# Changing a minibinder against a Bacteroidota D-alanyl-D-alanine carboxypeptidase family protein

Target sequence: MVPLPYLLGQFDPAQDSLFVQMDDAHTGGSARGRYLHHEAYAAFKKMHAAATADGISLTILSATRNFAYQKGIWEAKWTGARAVGGRNLAQAVADPEERARIILRYSSMPGTSRHHWGTDFDLNAFENSYFQSGKGLKEYEWLKANAADFGFGQPYTEKGPDRPHGYEEERWHWSYLPVAKIYLAAYQAQVCPEMITGFAGAETAASIDVIAHYVGGVAPDCQ

Starting minibinder: MKLTLDEEIEKFEEYLKENGLKYRENDLWQIFFAARRLYVYEKGLVYKPYGNESSESDNDMDEEEVKDFLRDQLGLDDDFDLDELVNGFDFPEY

The predicted pose of the binder on its target:
Amino acid sequence: MVPLPYLLGQFDPAQDSLFVQMDDAHTGGSARGRYLHHEAYAAFKKMHAAATADGISLTILSATRNFAYQKGIWEAKWTGARAVGGRNLAQAVADPEERARIILRYSSMPGTSRHHWGTDFDLNAFENSYFQSGKGLKEYEWLKANAADFGFGQPYTEKGPDRPHGYEEERWHWSYLPVAKIYLAAYQAQVCPEMITGFAGAETAASIDVIAHYVGGVAPDCQ
Amino acid sequence: MKLTLDEEIEKFEEYLKENGLKYRENDLWQIFFAARRLYVYEKGLVYKPYGNESSESDNDMDEEEVKDFLRDQLGLDDDFDLDELVNGFDFPEY
């Protein structure tokens, strides 16, 4: 049984013994000094060592985000404080469901992100184009070939028949599946749409079916 | 004719060194993309990820955030001219 606050990101990872602070050698940018679930980070260190032995550099650029952190990201886009595609969405998109769907292409509603669980991190870049040639492609090919040996999978593959719903493809996003699958199952069993509250635009969660289509909208091997 | 992304980042790294700037190797790619984003903002354009036309992620930054990130990652004070830095580099076509 996973307690509801851990499913919804309602905790402080700096004050919670399930999470450990990551080493500077494994992180870059805003991820420095941040946290992962202790099992995910232990597995990442093994994968990192194996990647290094093969000449592949793996750097965590984003990891655990709690509810408050994700609320800041979501609401900045919802209110127009941060542009999306060059648009102030509060001015450009009056329909709440349409506005939410635009944000949901790459951004989670607070309380629905796998980053809340501490099992998921973003590696090396935040653009799929980085991973399409040269160094980035070698890194992505290495991850596809090897990550499963360390328990990691990619939740957000290219959308298609195998993954018809959810966020757009994220080649940078990897998940420690032994823990994440437990959290996903617990989320689907315990969280109902009425629990997705506390942020602007939360009223759209039910009609969008955010639990089924986004929380559950992952690649088959991540189910 | 066109440089690969790897070649663009190598060229950018040489540019940083020519300007006497220090950085962590782990940060180079983030610094490149942040600098490119600031360049696009300086031109009054909407940022498009390299090779993409319309997507933005959770990790996108507005102009103020990009400047703060660059000053932090490059160890720059508030009076360093970031606009001059990014305008002096020949970023990929936008």
């Amino acid at each position: 049984m996973v307690p509801l606050p851990y499913l919804l990101g309602q905790f402080d990872p700096a004050q919670d013994s399930l999470f450990v602070q990551m080493d500077d050698a494994h992180t870059g940018g805003s991820a420095r000094g941040r946290y992962l679930h202790h099992e995910a980070y232990a597995a990442f260190k093994k994968m990192h060592a194996a990647a290094t032995a093969d000449g592949i550099s793996l750097t965590i650029l984003s990891a655990t985000r709690n509810f408050a952190y994700q609320k800041g990201i979501w609401e900045a886009k919802w209110t127009g404080a941060r542009a999306v595609g060059g648009r102030n969405l509060a001015q450009a998109v009056a329909d709440p469901e349409e506005r939410a769907r635009i944000i949901l292409r790459y951004s989670s509603m607070p309380g629905t992100s796998r980053h809340h669980w501490g099992t998921d991190f973003d590696l090396n870049a935040f653009e799929n184009s980085y991973f399409q040639s040269g160094k980035g492609l070698k890194e992505y090919e290495w991850l596809k070939a090897n990550a499963a040996d360390f328990g990691f999978g990619q939740p957000y593959t290219e959308k298609g028949p195998d993954r018809p719903h959810g966020y757009e493809e994220e080649r940078w996003h990897w998940s420690y599946l032994p823990v994440a699958k437990i959290y996903l199952a617990a989320y689907q069993a315990q969280v109902c749409p009425e629990m997705i509250t506390g942020f602007a635009g939360a009223e759209t969660a039910a009609s969008i079916d955010v639990i089924a289509h986004y929380v559950g909208g992952v690649a088959p091997d991540c189910q | 004719m066109k440089l690969t992304l790897d070649e663009e980042i190598e060229k950018f790294e040489e540019y940083l060194k020519e300007n006497g700037l220090k950085y962590r190797e782990n940060d180079l790619w983030q610094i490149f993309f942040a600098a490119r984003r600031l360049y696009v903002y300086e031109k009054g354009l909407v940022y498009k990820p390299y090779g993409n036309e319309s997507s933005e992620s959770d990790n996108d930054m507005d102009e103020e955030e990009v400047k703060d990130f660059l000053r932090d990652q490059l160890g720059l004070d508030d009076d360093f001219d970031l606009d001059e830095l990014v305008n002096g580099f020949d970023f990929p076509e936008y």

All structures and binding effects described here are computed predictions, not measurements.

## 1. E56Y/N59L

Both changes fall in a binder loop. E56 grazes target A83 and Y106, while N59 hydrogen-bonds to target R65 and rests against F126.

Predicted affinity is essentially unchanged, so the starting design remains the running best. The binder shifts, and neither new side chain finds a lasting contact. Losing the asparagine's bond appears tolerable, though other rearrangements may compensate.

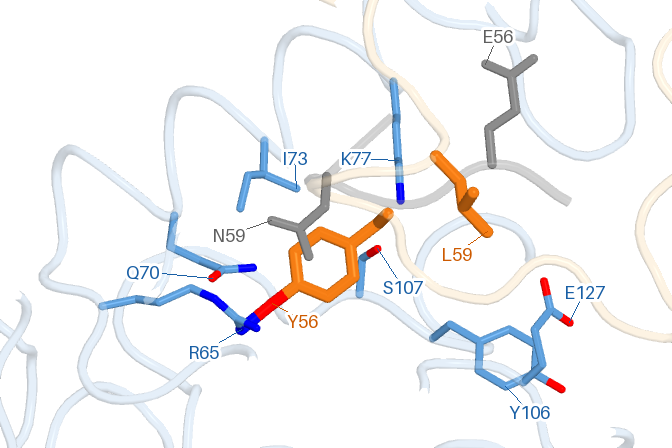
E56Y/N59L near target R65 and Y106, with old side chains gray, new ones orange and target residues blue. Throughout, dashed lines are the polar contacts of just the one model drawn; the discussion ignores those that don't recur across predictions.

## 2. D58L/D60S

In the same loop, D58 forms a salt bridge with target R65 and a hydrogen bond with S107. D60 pairs with target K77 and R82.

This design underperforms in silico and has no reliable placement on the target. Neither leucine nor serine can form a salt bridge, so the loop probably needs negative charge against this basic patch.

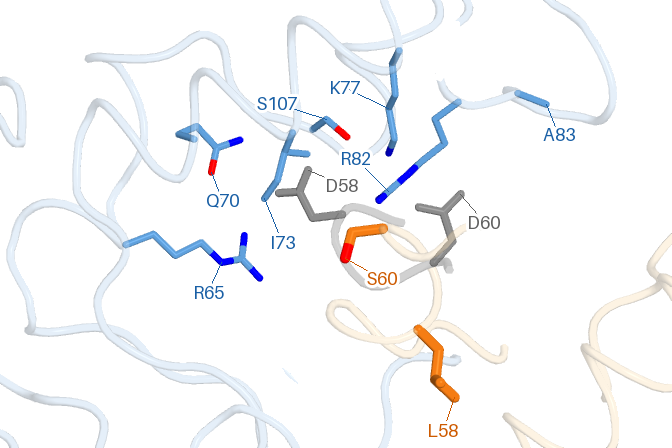
D58L/D60S beside target R65, K77, R82 and S107.

## 3. F33H/Q73E

F33, on the binder's second helix, lies against target E127 and Y130. Q73, on the third, hydrogen-bonds to target R32.

The pair leaves predicted affinity about level and is not kept. Binder H33 only brushes target E127, and binder E73 hardly reaches target R32. As the binder shifts, its I9 meets target Y130, perhaps offsetting the lost aromatic packing.

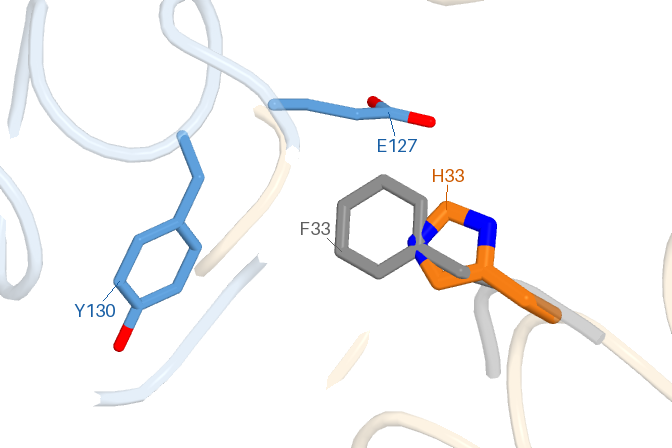
F33H beside target E127 and Y130.

## 4. D6W/N26F/P49Y/D58G

On the binder's helices, D6 hydrogen-bonds to the backbone of target K135, and N26 touches target T59. In the loop, P49 rests on target E127 and D58 pairs with target R65.

Predicted affinity is far lower, and the docking becomes uncertain. The bulky aromatics may crowd the interface, and glycine removes a salt bridge, but no single change can be blamed.

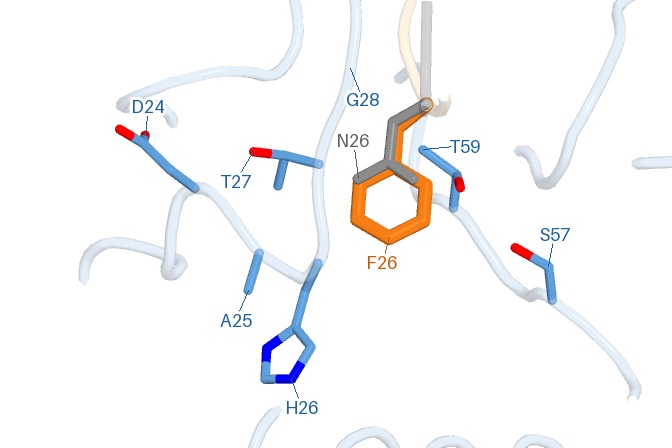
N26F near target T27, S57 and T59.

## 5. R24N/N26E

Binder R24, in the loop before the second helix, hydrogen-bonds to the backbone of target D24 and T27, despite lying near the like-charged target R32. Binder N26 contacts target T59.

These changes are predicted to destabilize the complex severely, leaving no dependable pose. Asparagine may be too short to reach the arginine's backbone partners, though the new charge at position 26 could also be responsible.

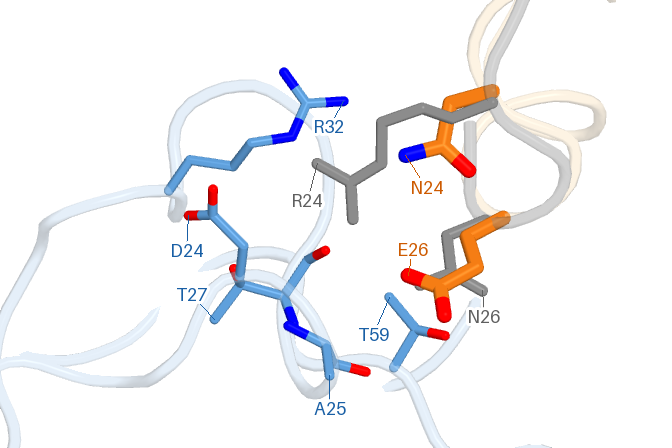
R24N/N26E near target D24, T27, R32 and T59.

## 6. R24D/Y47N

Binder R24 is replaced again, along with loop residue Y47, which hydrogen-bonds to target E127.

The design falls far below the running best in silico, with no trustworthy pose. Designs 1 and 3 lose the Y47 bond at little cost, suggesting that R24 matters in this starting arrangement. Losing the tyrosine ring may also contribute.

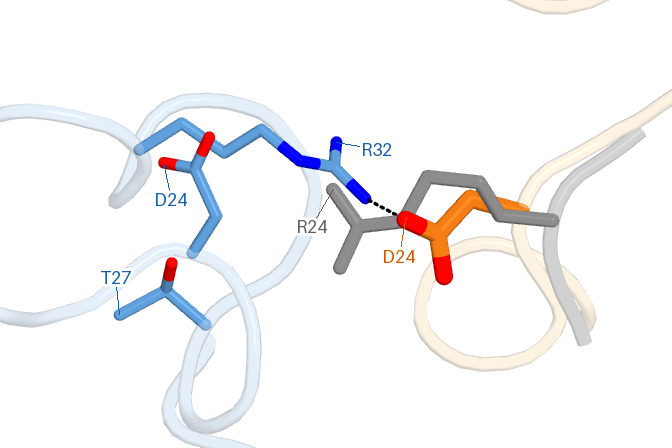
R24D near target D24, T27 and R32.

## 7. N59E/Q73K

Binder N59 hydrogen-bonds to target R65, and binder Q73 to target R32.

Predicted affinity is higher, and this becomes the running best. Binder E59 forms a salt bridge with target R65 and nestles against S62 and F126, although the acidic target D122 is close. Binder K73 hydrogen-bonds to target T59.

The pose also shifts. Binder N26 and D27 now bond to target K135 and S57, respectively, while binder R24 gives up its backbone partners. The new salt bridge is a plausible benefit, but it cannot be separated from the lysine's effect.

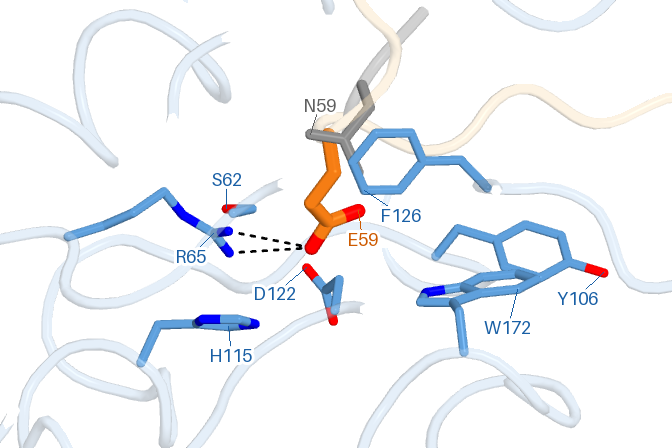
N59E among target S62, R65, D122 and F126.

## 8. Q30Y/V46Q

In the running best, Q30 on the binder's second helix hydrogen-bonds to target T59, N124 and the backbone of S57. Binder V46 has no lasting contact.

Predicted affinity drops. Binder Y30 settles against target G29, L61 and F126, while Q46 skims target G86. The binder moves, losing the bonds its N26 and D27 had gained. Glutamine's amide both donates and accepts hydrogen bonds, a network that the bulkier tyrosine probably cannot reproduce.

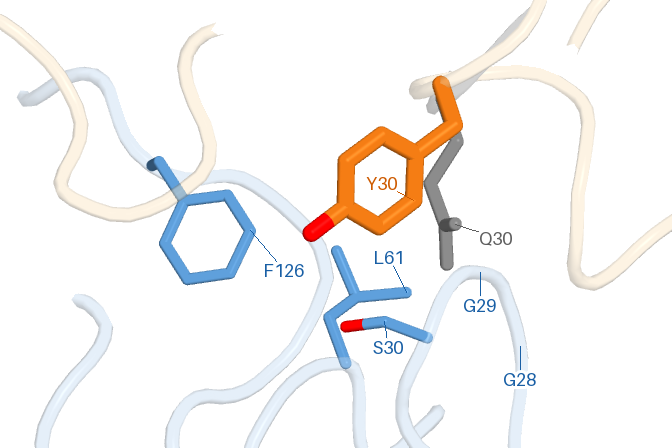
Q30Y near target G29, L61 and F126.

## 9. E59P/K73I

Binder E59 holds a salt bridge to target R65, and binder K73 a hydrogen bond to target T59.

The design underperforms in silico and adopts a different pose. Binder P59 only grazes target R82, and binder I73 has no persistent partner. Neither nonpolar side chain can replace those interactions, and proline may also reshape the loop.

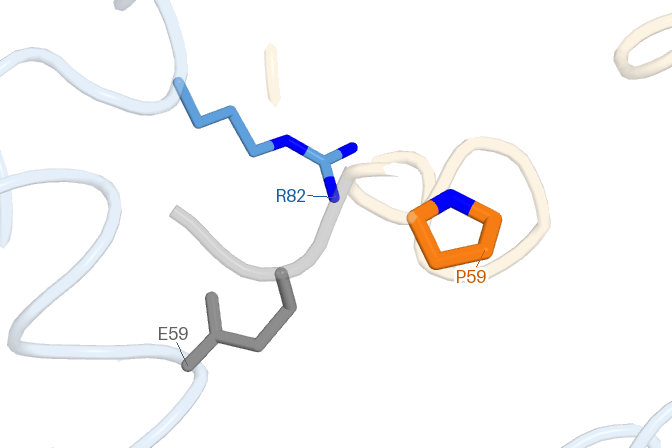
E59P near target R82.

## 10. S54T/E59R

Binder loop residue S54 makes no lasting contact, while E59 sits between target R65 and D122.

Predicted affinity is much lower. Binder T54 remains unengaged. Binder R59 still touches target F126 but now pairs with D122 instead of R65. The likely lesson is that salt bridges are not interchangeable: a positive side chain here brings like charge toward the target's basic patch.

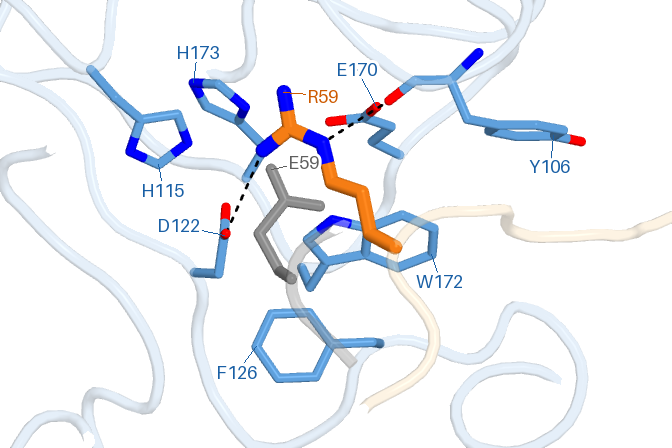
E59R near target D122, F126 and W172.

## 11. R24D/V40A/E42K/E56Y

Binder R24 now only brushes target T52. V40 and E42, on the second helix, have no stable target contacts, and binder E56 grazes target A83 and Y106.

This design outperforms the running best in silico and replaces it, carrying all four changes forward. Only Y56 engages the target steadily, lying against E127. Nearby, binder S55 and S57 gain backbone-to-backbone hydrogen bonds with target N128 and F126, respectively.

A better-seated loop may explain the gain, though E56Y brings no net benefit in design 1. R24D, part of a large loss in design 6, is probably tolerated because the arginine's bonds are already gone.

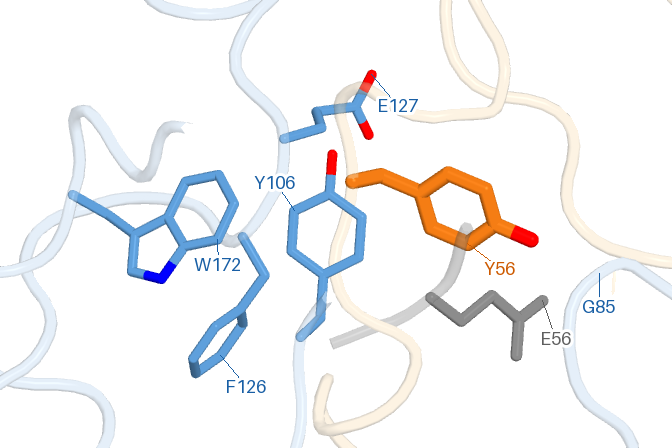
E56Y near target Y106, F126 and E127.

## 12. P49N/S54R

Binder P49 rests on target E127, and the backbone of binder S54 now hydrogen-bonds to target Y106.

The pair is predicted to destabilize the complex greatly. Binder N49 barely reaches target S129 and Q132, R54 finds no regular partner, and the pose shifts. Proline's rigidity and serine's small size may help this loop fit the surface.

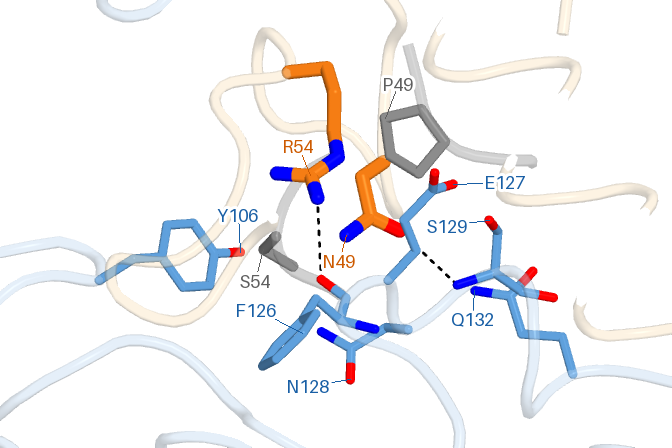
P49N/S54R near target Y106, E127, S129 and Q132.

## 13. D6E/Q30Y/R36L/V46I

Binder D6, R36 and V46 lightly touch target S133 and G134, E127, and G86, respectively. Binder Q30 retains its bonds to target S57, T59 and N124.

Predicted affinity falls sharply, and no convincing pose emerges. Q30Y is the leading suspect, since it removes the best-connected side chain and also appears in design 8, but it is never tested alone.

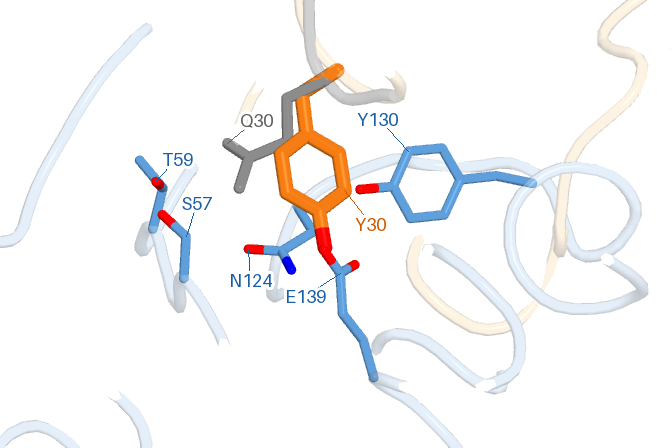
Q30Y near target S57, T59, N124 and Y130.

## 14. Y50F/E59F/M61E/K73V

Binder Y50 bonds through its backbone to target E127 and S129. Binder E59 engages target R65 and S107, M61 leans on target G29, and K73 bonds to target T59.

In silico, this design underperforms by a wide margin, and its placement is uncertain. Phenylalanine can keep backbone bonds at position 50, so the lost polar groups at 59 and 73, or the charge introduced at 61, seem likelier causes.

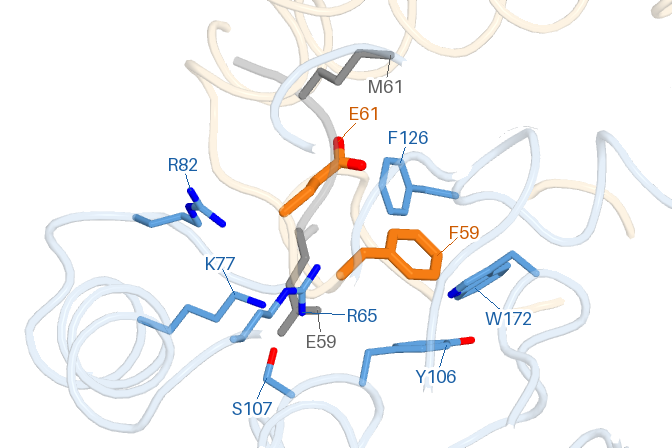
E59F/M61E near target R65, R82, S107 and F126.

## 15. K43Q/V46E

K43, on the binder's second helix, has no lasting target contact. V46, in the following loop, skims target G86.

The changes are predicted to stabilize the complex, giving a new running best. Binder Q43 stays unengaged, and E46 only brushes target A83 and G86. Elsewhere, binder D58 regains its salt bridge with target R65 and binder E59 bonds to target S62, while binder S55 releases target N128. Direct contacts at the changed positions do not explain the gain, although added negative charge may suit the nearby basic patch.

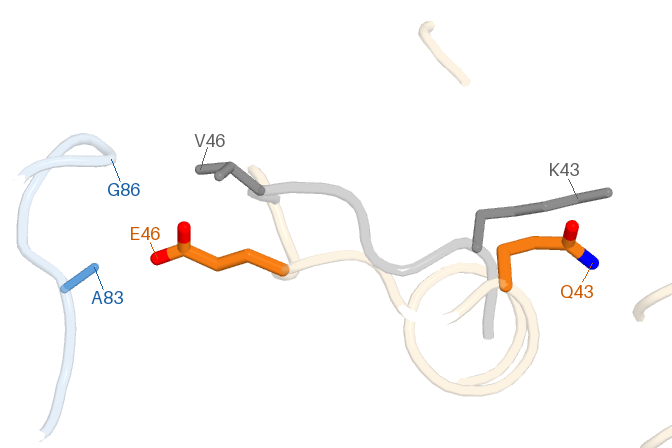
K43Q/V46E near target A83 and G86.

## What the predictions favor

Design 15 is the best overall, with far higher predicted affinity than the start and a confidently modelled interface. It carries R24D/V40A/E42K/K43Q/V46E/E56Y/N59E/Q73K.

Final sequence: MKLTLDEEIEKFEEYLKENGLKYDENDLWQIFFAARRLYAYKQGLEYKPYGNESSYSDEDMDEEEVKDFLRDKLGLDDDFDLDELVNGFDFPEY

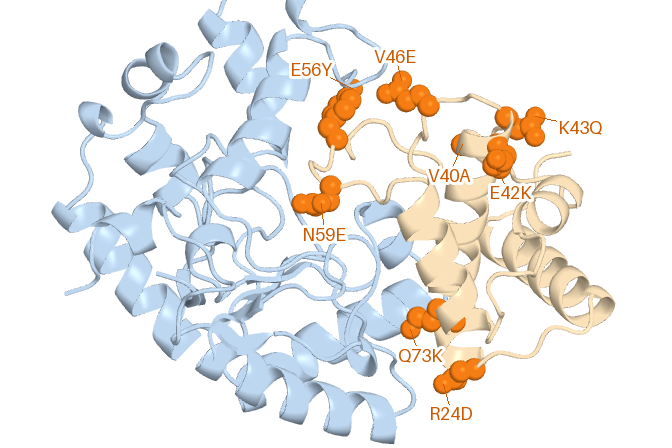
The final complex, with the target pale blue, the binder pale orange and side chains that differ from the start as orange spheres.

The predictions favor an acidic binder loop, with D58 and E59 facing target R65 and D60 facing target R82. They also favor hydrogen-bonding side chains on the helices: binder N26 toward target K135, D27 toward target S57, Q30 toward target T59 and N124, and K73 toward target T59.

Ring-shaped side chains supply much of the modelled packing. Binder W29 and F33 cover target Y130, Y47 and P49 meet target E127, and Y56 ends up against target V84, G85 and Y106.

The computed results argue against removing the loop's acids, putting positive charge at binder position 59, replacing K73 with a nonpolar residue, placing bulky aromatics at 26 or 30, or disturbing P49 and S54 together. Because every design combines changes, these preferences remain inferences, and position 24 suggests that they can depend on the pose.